Side-chain replacements in a nanobody against a HEAT repeat protein

The target was a HEAT repeat domain-containing protein from Myxococcota.

Target sequence: MVFGLFSKEKSLQKTIEKATNKLAQQVDRMGALEKLREEATEEALFGLCKRFGVTSMKGVEDEQEKHWVVETLVAKGSAALPPLVKYMKGAQQLAFPLRVLERIADKPKVLEVVDEIFASEPPGYVRMPERRIDLMRWYSEWKPATDAEVVDRLAPYVVDFDENSRFTAIEGLDGKDPEKIAPPLITALLRPEEESGRIKRTIVEVLAKSKAPLGDQAAHVTAAIQGAGPLADDFKVDGAIVKKR

Starting nanobody, numbered sequentially rather than by an antibody scheme: EVQLQASGGGLVQAGGSLRLSCAASGRTFSLLIFAWFRQAPGKEREFVTAISPIGSRTSYTDSVKGRFTISRDNAKNTVYLEMNSLKPEDTAVYYCATGWALALPSPSEESKYDYWGQGTQVTVSS

A model of the two together, with the target as the first chain:
């Protein structure tokens, strides 16, 4: 049995290599993906997940194959959950894995998994911010999440190092409970380290659209808008609310 | 840089109640997770409870569930610990702590907290 195990592991790894070869023709990748579906061991299902981390040469084929993997893993149900979670812990692109996760796990399990990923991604410099950006974008649109849950998770990133990370966090708060979004957005607007006009405008637009209560910070927000040049042309504070002129 | 000031400790009889406060300085209060830890004489510091940035999630060690309640007031930059049905075993110095990316799967890890208060003494007599 030991020799059979080594031969099966070598065969499985070759199948995974075929499934993830970005230079191969679609028919060859799909043949390998279908073999992984039929094998259906934890290792084979983890091998299916690896297709998400590879972008093939033709965008239409790339999307088709990744959607096929999503549906295949969803059809396996809870059996796909351990290999999916293992894959997500190391993945740099989370968009497709998250589509599987939300369809095969209940809300408490989804929160457990994504909270662990967020915990590994504290605000601050990272070489590959796409992982946290994918997660924040998905989380802000995930319907079972309450406004409070979304704000709790995204708020730390409104002051993140990466500008696109800050932008994603701020946009993820748009449309949430105005009383809950006001404190983190005001904190982000008023910090002296924020030098991006794009970020400042995005914050002010969200505050205005949501009619977020400024409370005792109204004078500080007024000063920040006036000090940001073009923002004063388009926005004002009236009644402790940011308003479009 | 956050400075934390814990207060509200004191001497109380078993079965009594106390409310601890943790006043925070700095501009980032609303972005941070907060926790209470305690250290009894001769023991290692242990986790008591934690609260997420806007309070939608809380965590409690088993020995205080149902007796202690953590809360926060983001307008006053203050975190509270309401302690009811106090026991002599609750006697300890209570510390508040805060940090950025505290994962609520693992709120008990002290290394996840960047800033710590000086602590406030709670003594529960029998």
């Amino acid at each position: 049995m030991v020799f059979g195990l080594f031969s099966k592991e070598k065969s499985l790894q070759k199948t995974i290599e075929k499934a993830t070869n970005k230079l191969a023709q679609q028919v060859d990748r799909m043949g390998a993906l279908e073999k992984l579906r039929e094998e259906a061991t934890e290792e084979a299902l983890f091998g299916l997940c690896k297709r998400f981390g590879v972008t093939s040469m033709k965008g239409v084929e790339d999307e088709q194959e990744k959607h096929w993997v999503v549906e295949t893993l969803v059809a396996k149900g809870s059996a796909a959950l351990p290999p999916l979670v293992k894959y997500m812990k190391g993945a740099q692109q989370l968009a497709f894995p998250l589509r599987v996760l939300e369809r095969i796990a209940d809300k408490p399990k989804v929160l457990e998994v994504v909270d662990e990923i967020f915990a590994s991604e504290p605000p601050g410099y990272v070489r590959m911010p796409e992982r946290r950006i994918d997660l924040m974008r998905w989380y802000s649109e995930w319907k079972p999440a309450t406004d409070a849950e979304v704000v709790d998770r995204l708020a730390p990133y409104v002051v993140d190092f990466d500008e696109n990370s800050r932008f994603t966090a701020i946009e993820g708060l748009d449309g949430k409970d105005p009383e809950k979004i006001a404190p983190p957005l005001i904190t982000a607007l008023l910090r002296p380290e924020e030098e991006s006009g794009r970020i400042k405008r995005t914050i002010v637009e969200v505050l205005a659209k949501s009619k977020a209560p400024l409370g005792d910070q109204a004078a500080h927000v007024t000063a920040a808008i006036q000090g940001a040049g073009p923002l004063a042309d388009d926005f004002k504070v009236d009644g402790a609310i940011v308003k479009k002129r | 840089e956050v400075q934390l000031q814990a207060s509200g400790g004191g001497l109380v009889q078993a079965g009594g109640s106390l409310r601890l406060s943790c006043a925070a300085s700095g501009r980032t209060f609303s972005l941070l997770i907060f926790a209470w830890f305690r250290q009894a004489p001769g023991k290692e510091r242990e986790f008591v409870t934690a609260i997420s940035p806007i309070g939608s999630r809380t965590s409690y060690t088993d020995s205080v569930k149902g007796r202690f309640t953590i809360s926060r007031d983001n307008a006053k930059n203050t975190v509270y610990l309401e302690m009811n049905s106090l026991k002599p075993e609750d006697t300890a110095v209570y510390y508040c702590a805060t940090g950025w990316a505290l994962a609520l799967p693992s709120p008990s890890e002290e290394s996840k907290y960047d800033y710590w208060g000086q602590g406030t003494q709670v003594t529960v007599s029998s």

All structures and binding changes described here were computed by a model, not measured.

Variant 1. L31K+L102I replaced the binder's Leu31 in CDR1, which rested against target Ala155, Val159, Pro184 and Thr187, and Leu102 in CDR3, which grazed target Arg153. The pair was predicted to impair binding severely, so the starting design remained the current lead. No reliable complex emerged. Lysine probably suited that largely nonpolar patch poorly, although its effect was not isolated.

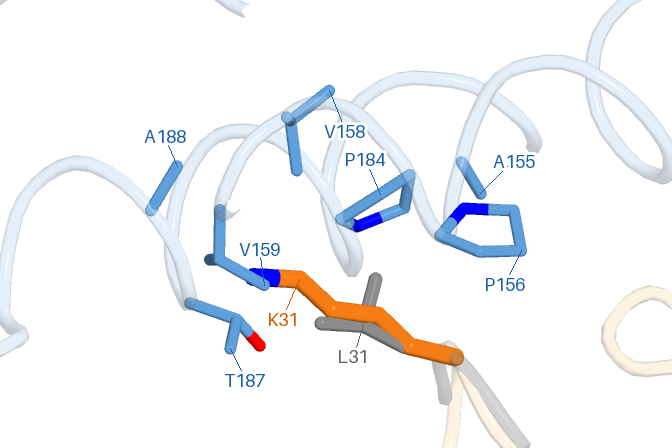
L31K laid onto the earlier pose, with the old side chain gray, the new one orange, and target residues including Ala155, Val159 and Pro184 blue. Dashes in these pictures mark polar contacts in a single prediction; the text goes by what most predictions agree on, which may be fewer bonds.

Variant 2. P53I+L102G changed Pro53 in CDR2, which lay against target Asp152, and Leu102, at the edge of target Arg153. The result was a large predicted gain, and this variant became the current lead. Ile53 made a backbone hydrogen bond to target Asp152 and contacted Pro156, while Gly102 only brushed target Ala119. CDR1 gained hydrogen bonds to target Pro183 and Thr187. Unlike proline, isoleucine has a backbone NH to offer a carboxylate, a plausible benefit, though Gly102 may also have contributed.

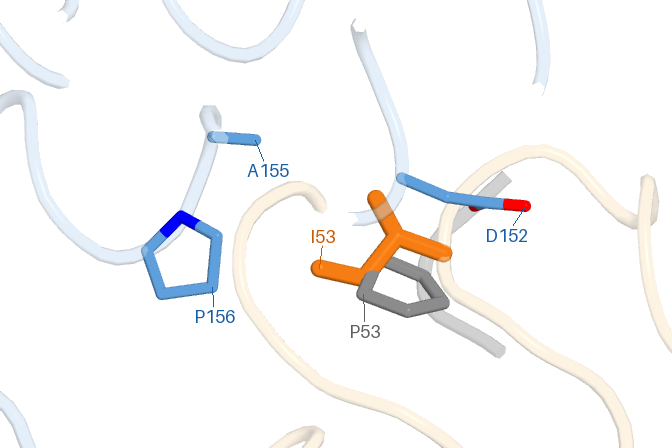
P53I with target Asp152, Ala155 and Pro156.

Variant 3. S56H+A101D altered Ser56 in CDR2, which touched target Ala148 and Glu149 and hydrogen-bonded to Asp152, and Ala101 in CDR3, which skimmed target Asp152 and Pro156. It was computed to be strongly unfavorable, and the binder could not be placed with confidence. Histidine may have disrupted the serine's bonds, or the added aspartate may have repelled target Asp152.

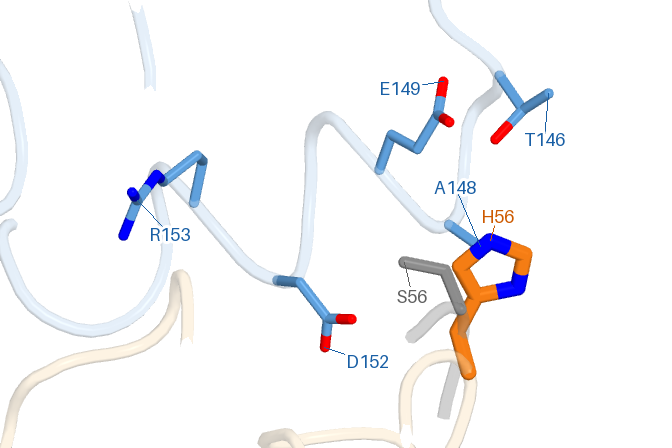
S56H with target Ala148, Glu149 and Asp152.

Variant 4. I53Y+S56G replaced two hydrogen-bonding partners of target Asp152, Ile53 and Ser56. By the model, this variant was much less likely to bind, and it had no dependable pose. Crowding by tyrosine and loss of the serine hydroxyl were both possible causes.

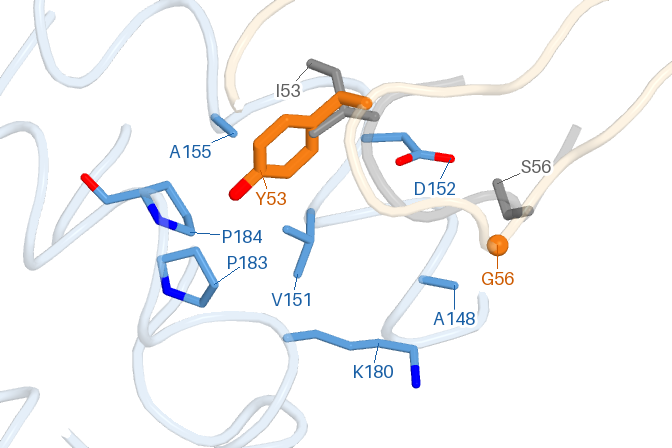
I53Y+S56G with target residues including Ala148, Asp152 and Ala155.

Variant 5. I53A+I54K shortened Ile53, next to target Pro156, and put a charge in place of Ile54, which lay among target Ala148, Val151, Asp152 and Lys180. A large predicted loss followed. The binder adopted a different pose, with Ala53 lacking any steady contact and Lys54 forming a salt bridge to target Glu193. That bridge apparently could not make up for the original CDR2 contacts.

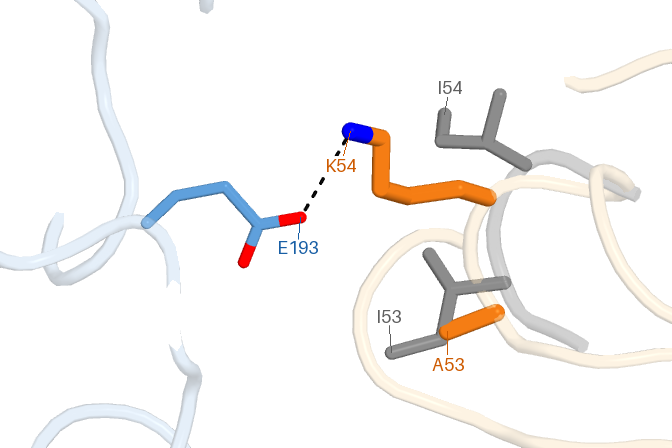
I53A+I54K with target Glu193, the old binder laid onto the new pose.

Variant 6. I53L exchanged Ile53, which bonded to target Asp152 and touched Pro156, for its isomer. This was predicted to be very harmful. Leu53 kept the backbone bond and pressed against target Asp152, Ala155 and Pro156, but the binder's Arg27, Ser30 and Ser56 lost contacts with target Thr187, Pro184 and Ala148, respectively. Moving the side chain's branch point may have shifted both loops, suggesting that shape mattered beyond hydrophobicity.

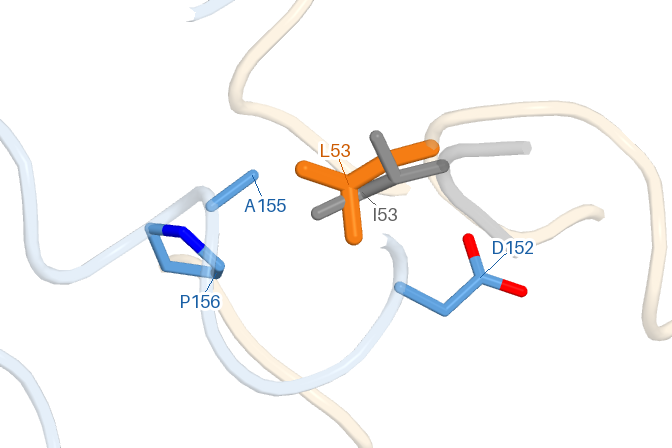
I53L with target Asp152, Ala155 and Pro156.

Variant 7. L31N+R57K changed Leu31, on the target patch around Val159, and Arg57 in CDR2, which formed a salt bridge with target Asp115 near the like-charged Arg153. Binding was predicted to be greatly impaired, and no trustworthy complex was found. Since lysine preserved the charge, the polar asparagine on a nonpolar surface seemed the likelier cause.

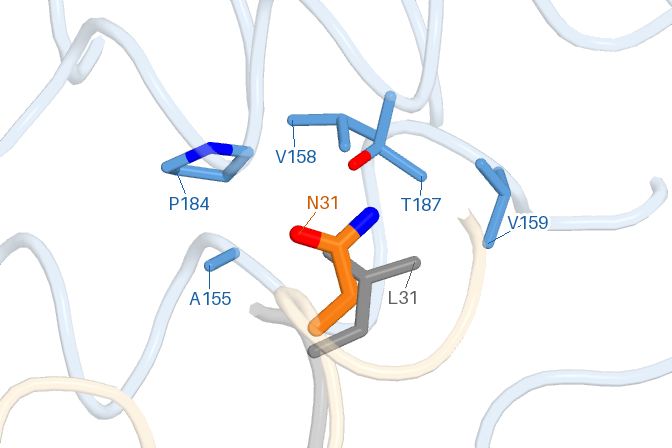
L31N with target Ala155, Val159, Pro184 and Thr187.

Variant 8. S30K+S56Y enlarged two serines: Ser30 in CDR1, hydrogen-bonded to target Thr187 and the Pro183 backbone, and Ser56, bonded to target Asp152. The combination was computed to be highly unfavorable. Its pose was uncertain, perhaps because neither long side chain could reproduce a serine's close-range bonds.

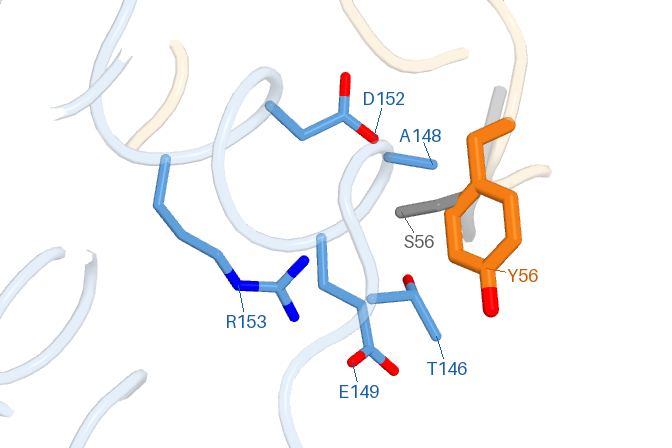
S56Y with target Ala148, Glu149 and Asp152.

Variant 9. I53L+G55V replaced Ile53, beside target Asp152 and Pro156, and Gly55 in CDR2, which scarcely reached Asp152. The predicted loss was large, with no convincing placement of the binder. Leu53 alone had already fared badly, so any added cost of valine in this loop could not be judged.

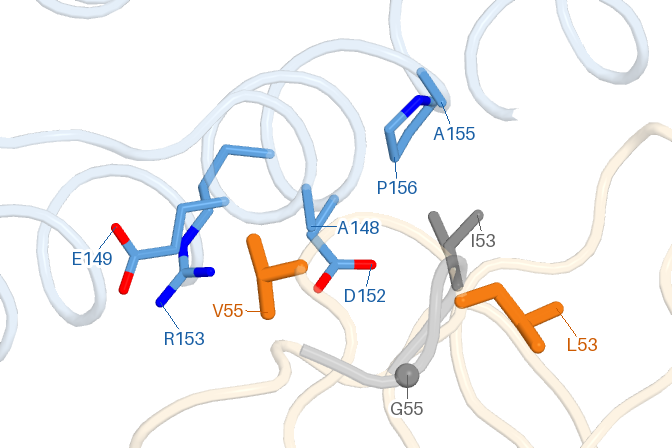
I53L+G55V laid onto the earlier pose, with target residues including Asp152 and Pro156.

Variant 10. R27G+P105F changed Arg27 in CDR1, which touched target Pro192 and made a backbone hydrogen bond to Thr187, and Pro105 in CDR3, lightly touching target Asp115 and Ala119. The pair was predicted to be harmless but no better, and the current lead stood. Gly27 held no steady contact, whereas Phe105 lay against target Asp115, Glu116 and Ala119. Gains and losses may have cancelled, or neither site mattered much.

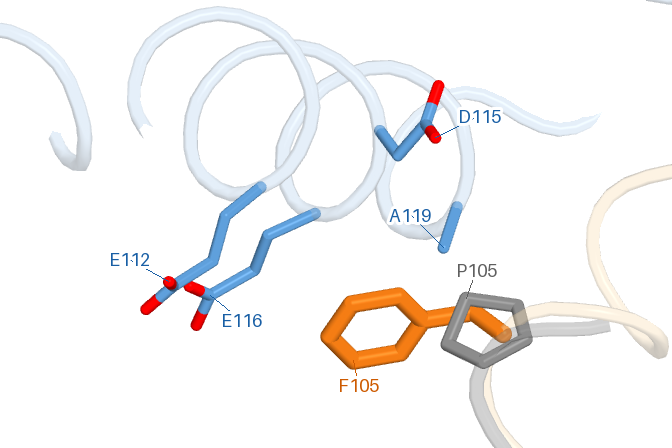
P105F with target Glu112, Asp115, Glu116 and Ala119.

Variant 11. I54T+P105G replaced Ile54, among target Ala148, Val151, Asp152 and Lys180, and Pro105, at the fringe of target Asp115 and Ala119. It was predicted to improve binding greatly, and both replacements entered the current lead. Thr54 kept the isoleucine's contacts and added a hydrogen bond to target Asp152, although Ser56 lost its backbone bond there. Gly105 made no lasting contact, and the binder's Trp100 reached target Phe118. Threonine probably helped by adding a hydroxyl to a similarly branched shape, but a more flexible CDR3 could have shared the credit.

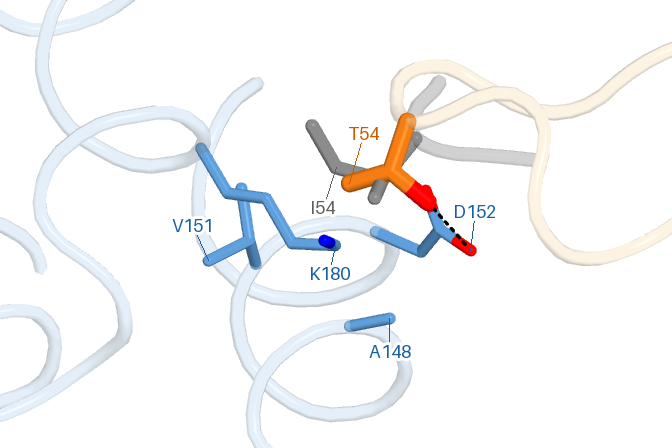
I54T with target Ala148, Val151, Asp152 and Lys180.

Variant 12. R27A+T54I trimmed Arg27, by then touching target Pro192 and salt-bridged to Glu193, and reverted Thr54, a partner of target Asp152. The model found this variant far less likely to bind. Ala27 made a backbone bond to target Thr187 and Ser56 regained its own to Asp152, but the salt bridge and the threonine's side-chain bond were gone. This supported a role for the hydroxyl without isolating it.

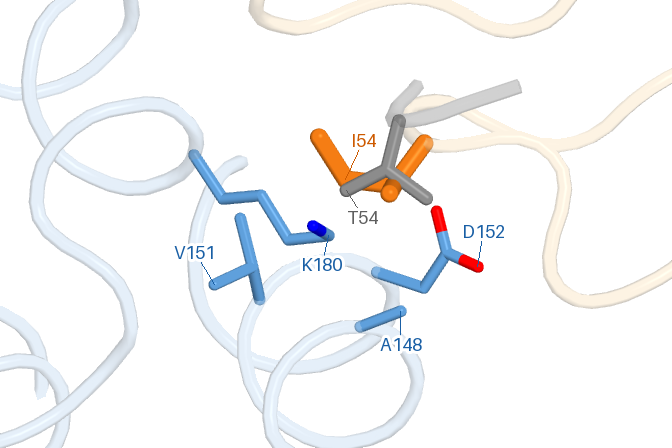
T54I with target Ala148, Val151, Asp152 and Lys180.

Variant 13. S52E replaced Ser52 in CDR2, another residue hydrogen-bonded to target Asp152. This single replacement was predicted to be severely harmful and left no credible pose. A larger, negative side chain presumably both crowded and repelled the aspartate.

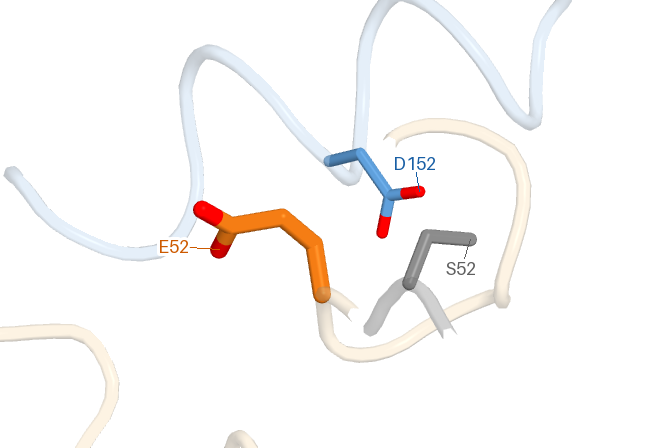
S52E with target Asp152.

Variant 14. R57I removed the charge of Arg57, which paired with target Asp115 but lay near Arg153. It was computed to be about neutral and was not carried forward. Ile57 only grazed target Asp152 and Arg153. Relief from repulsion may have offset the lost salt bridge.

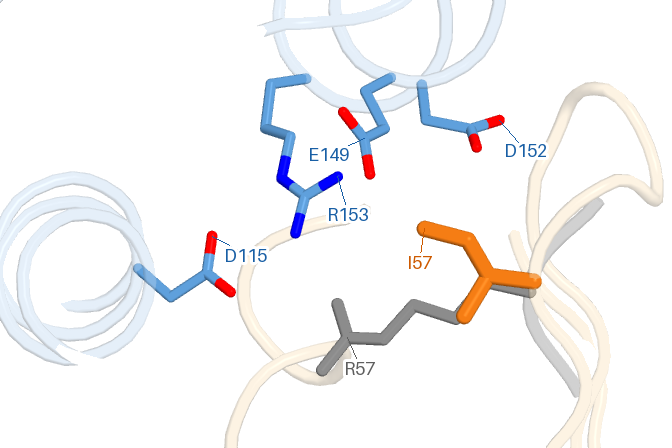
R57I with target Asp115, Glu149, Asp152 and Arg153.

Variant 15. I33A shortened Ile33 in CDR1, which had no persistent contact with the target. The replacement was predicted to be helpful and joined the current lead. Ala33 also stayed off the target, but in CDR3 Ala103 reached target Asp152, and Leu104 reached target Asp115 and Phe118. Meanwhile Thr54 left target Ala148, and Ser56 lost its remaining bond to Asp152. The effect seemed indirect, perhaps through room made for CDR3 to settle.

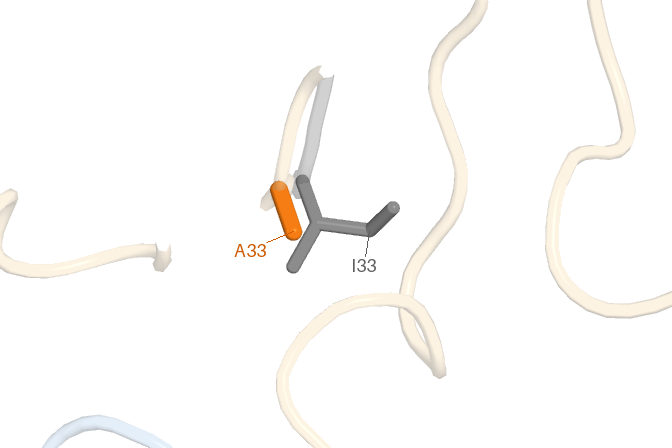
I33A, with no target residue near enough to draw.

Variant 16. L31R replaced Leu31, still seated on target Ala155, Val159, Pro184 and Thr187. It brought a large predicted loss. Arg31 retained the other contacts but lost target Thr187. The likely cost was a charge on a nonpolar patch, consistent with the lysine and asparagine variants.

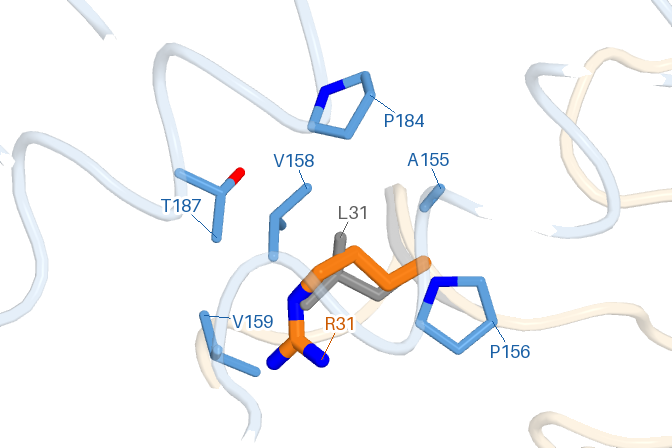
L31R with target Ala155, Val159, Pro184 and Thr187.

The best design was variant 15, carrying I33A+P53I+I54T+L102G+P105G. By the model, it was far more likely to bind than the starting nanobody, and its interface was predicted with confidence.

Final sequence: EVQLQASGGGLVQAGGSLRLSCAASGRTFSLLAFAWFRQAPGKEREFVTAISITGSRTSYTDSVKGRFTISRDNAKNTVYLEMNSLKPEDTAVYYCATGWAGALGSPSEESKYDYWGQGTQVTVSS

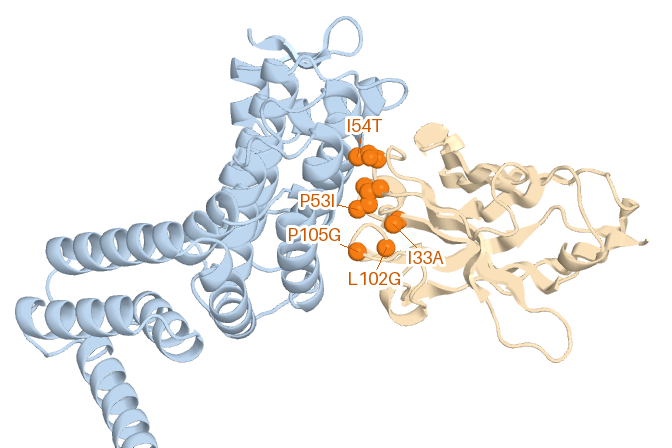
The final complex, with the target pale blue, the binder pale orange and the side chains that differ from the start as orange spheres.

The predictions favored a binder that surrounded target Asp152 with compact hydrogen-bond donors: Ser52, the backbone of Ile53, and Thr54. Isoleucine was strongly preferred to leucine at position 53. In CDR1, they favored nonpolar Leu31 on the target patch around Val159, beside a small Ser30 bonded to target Pro183 and Thr187. In CDR3, Trp100 and Leu104 covered target Phe118 and Ala119, though neither was ever replaced. A small residue at binder position 33 was favored, while the glycines at 102 and 105 arrived only alongside other replacements, and the charge at 57 appeared dispensable.

The predictions argued against charged or polar side chains at binder position 31 and an acid at 52. Less certainly, because these were tried only in pairs, they also argued against bulky residues at 30, 55 and 56 and lysine at 54.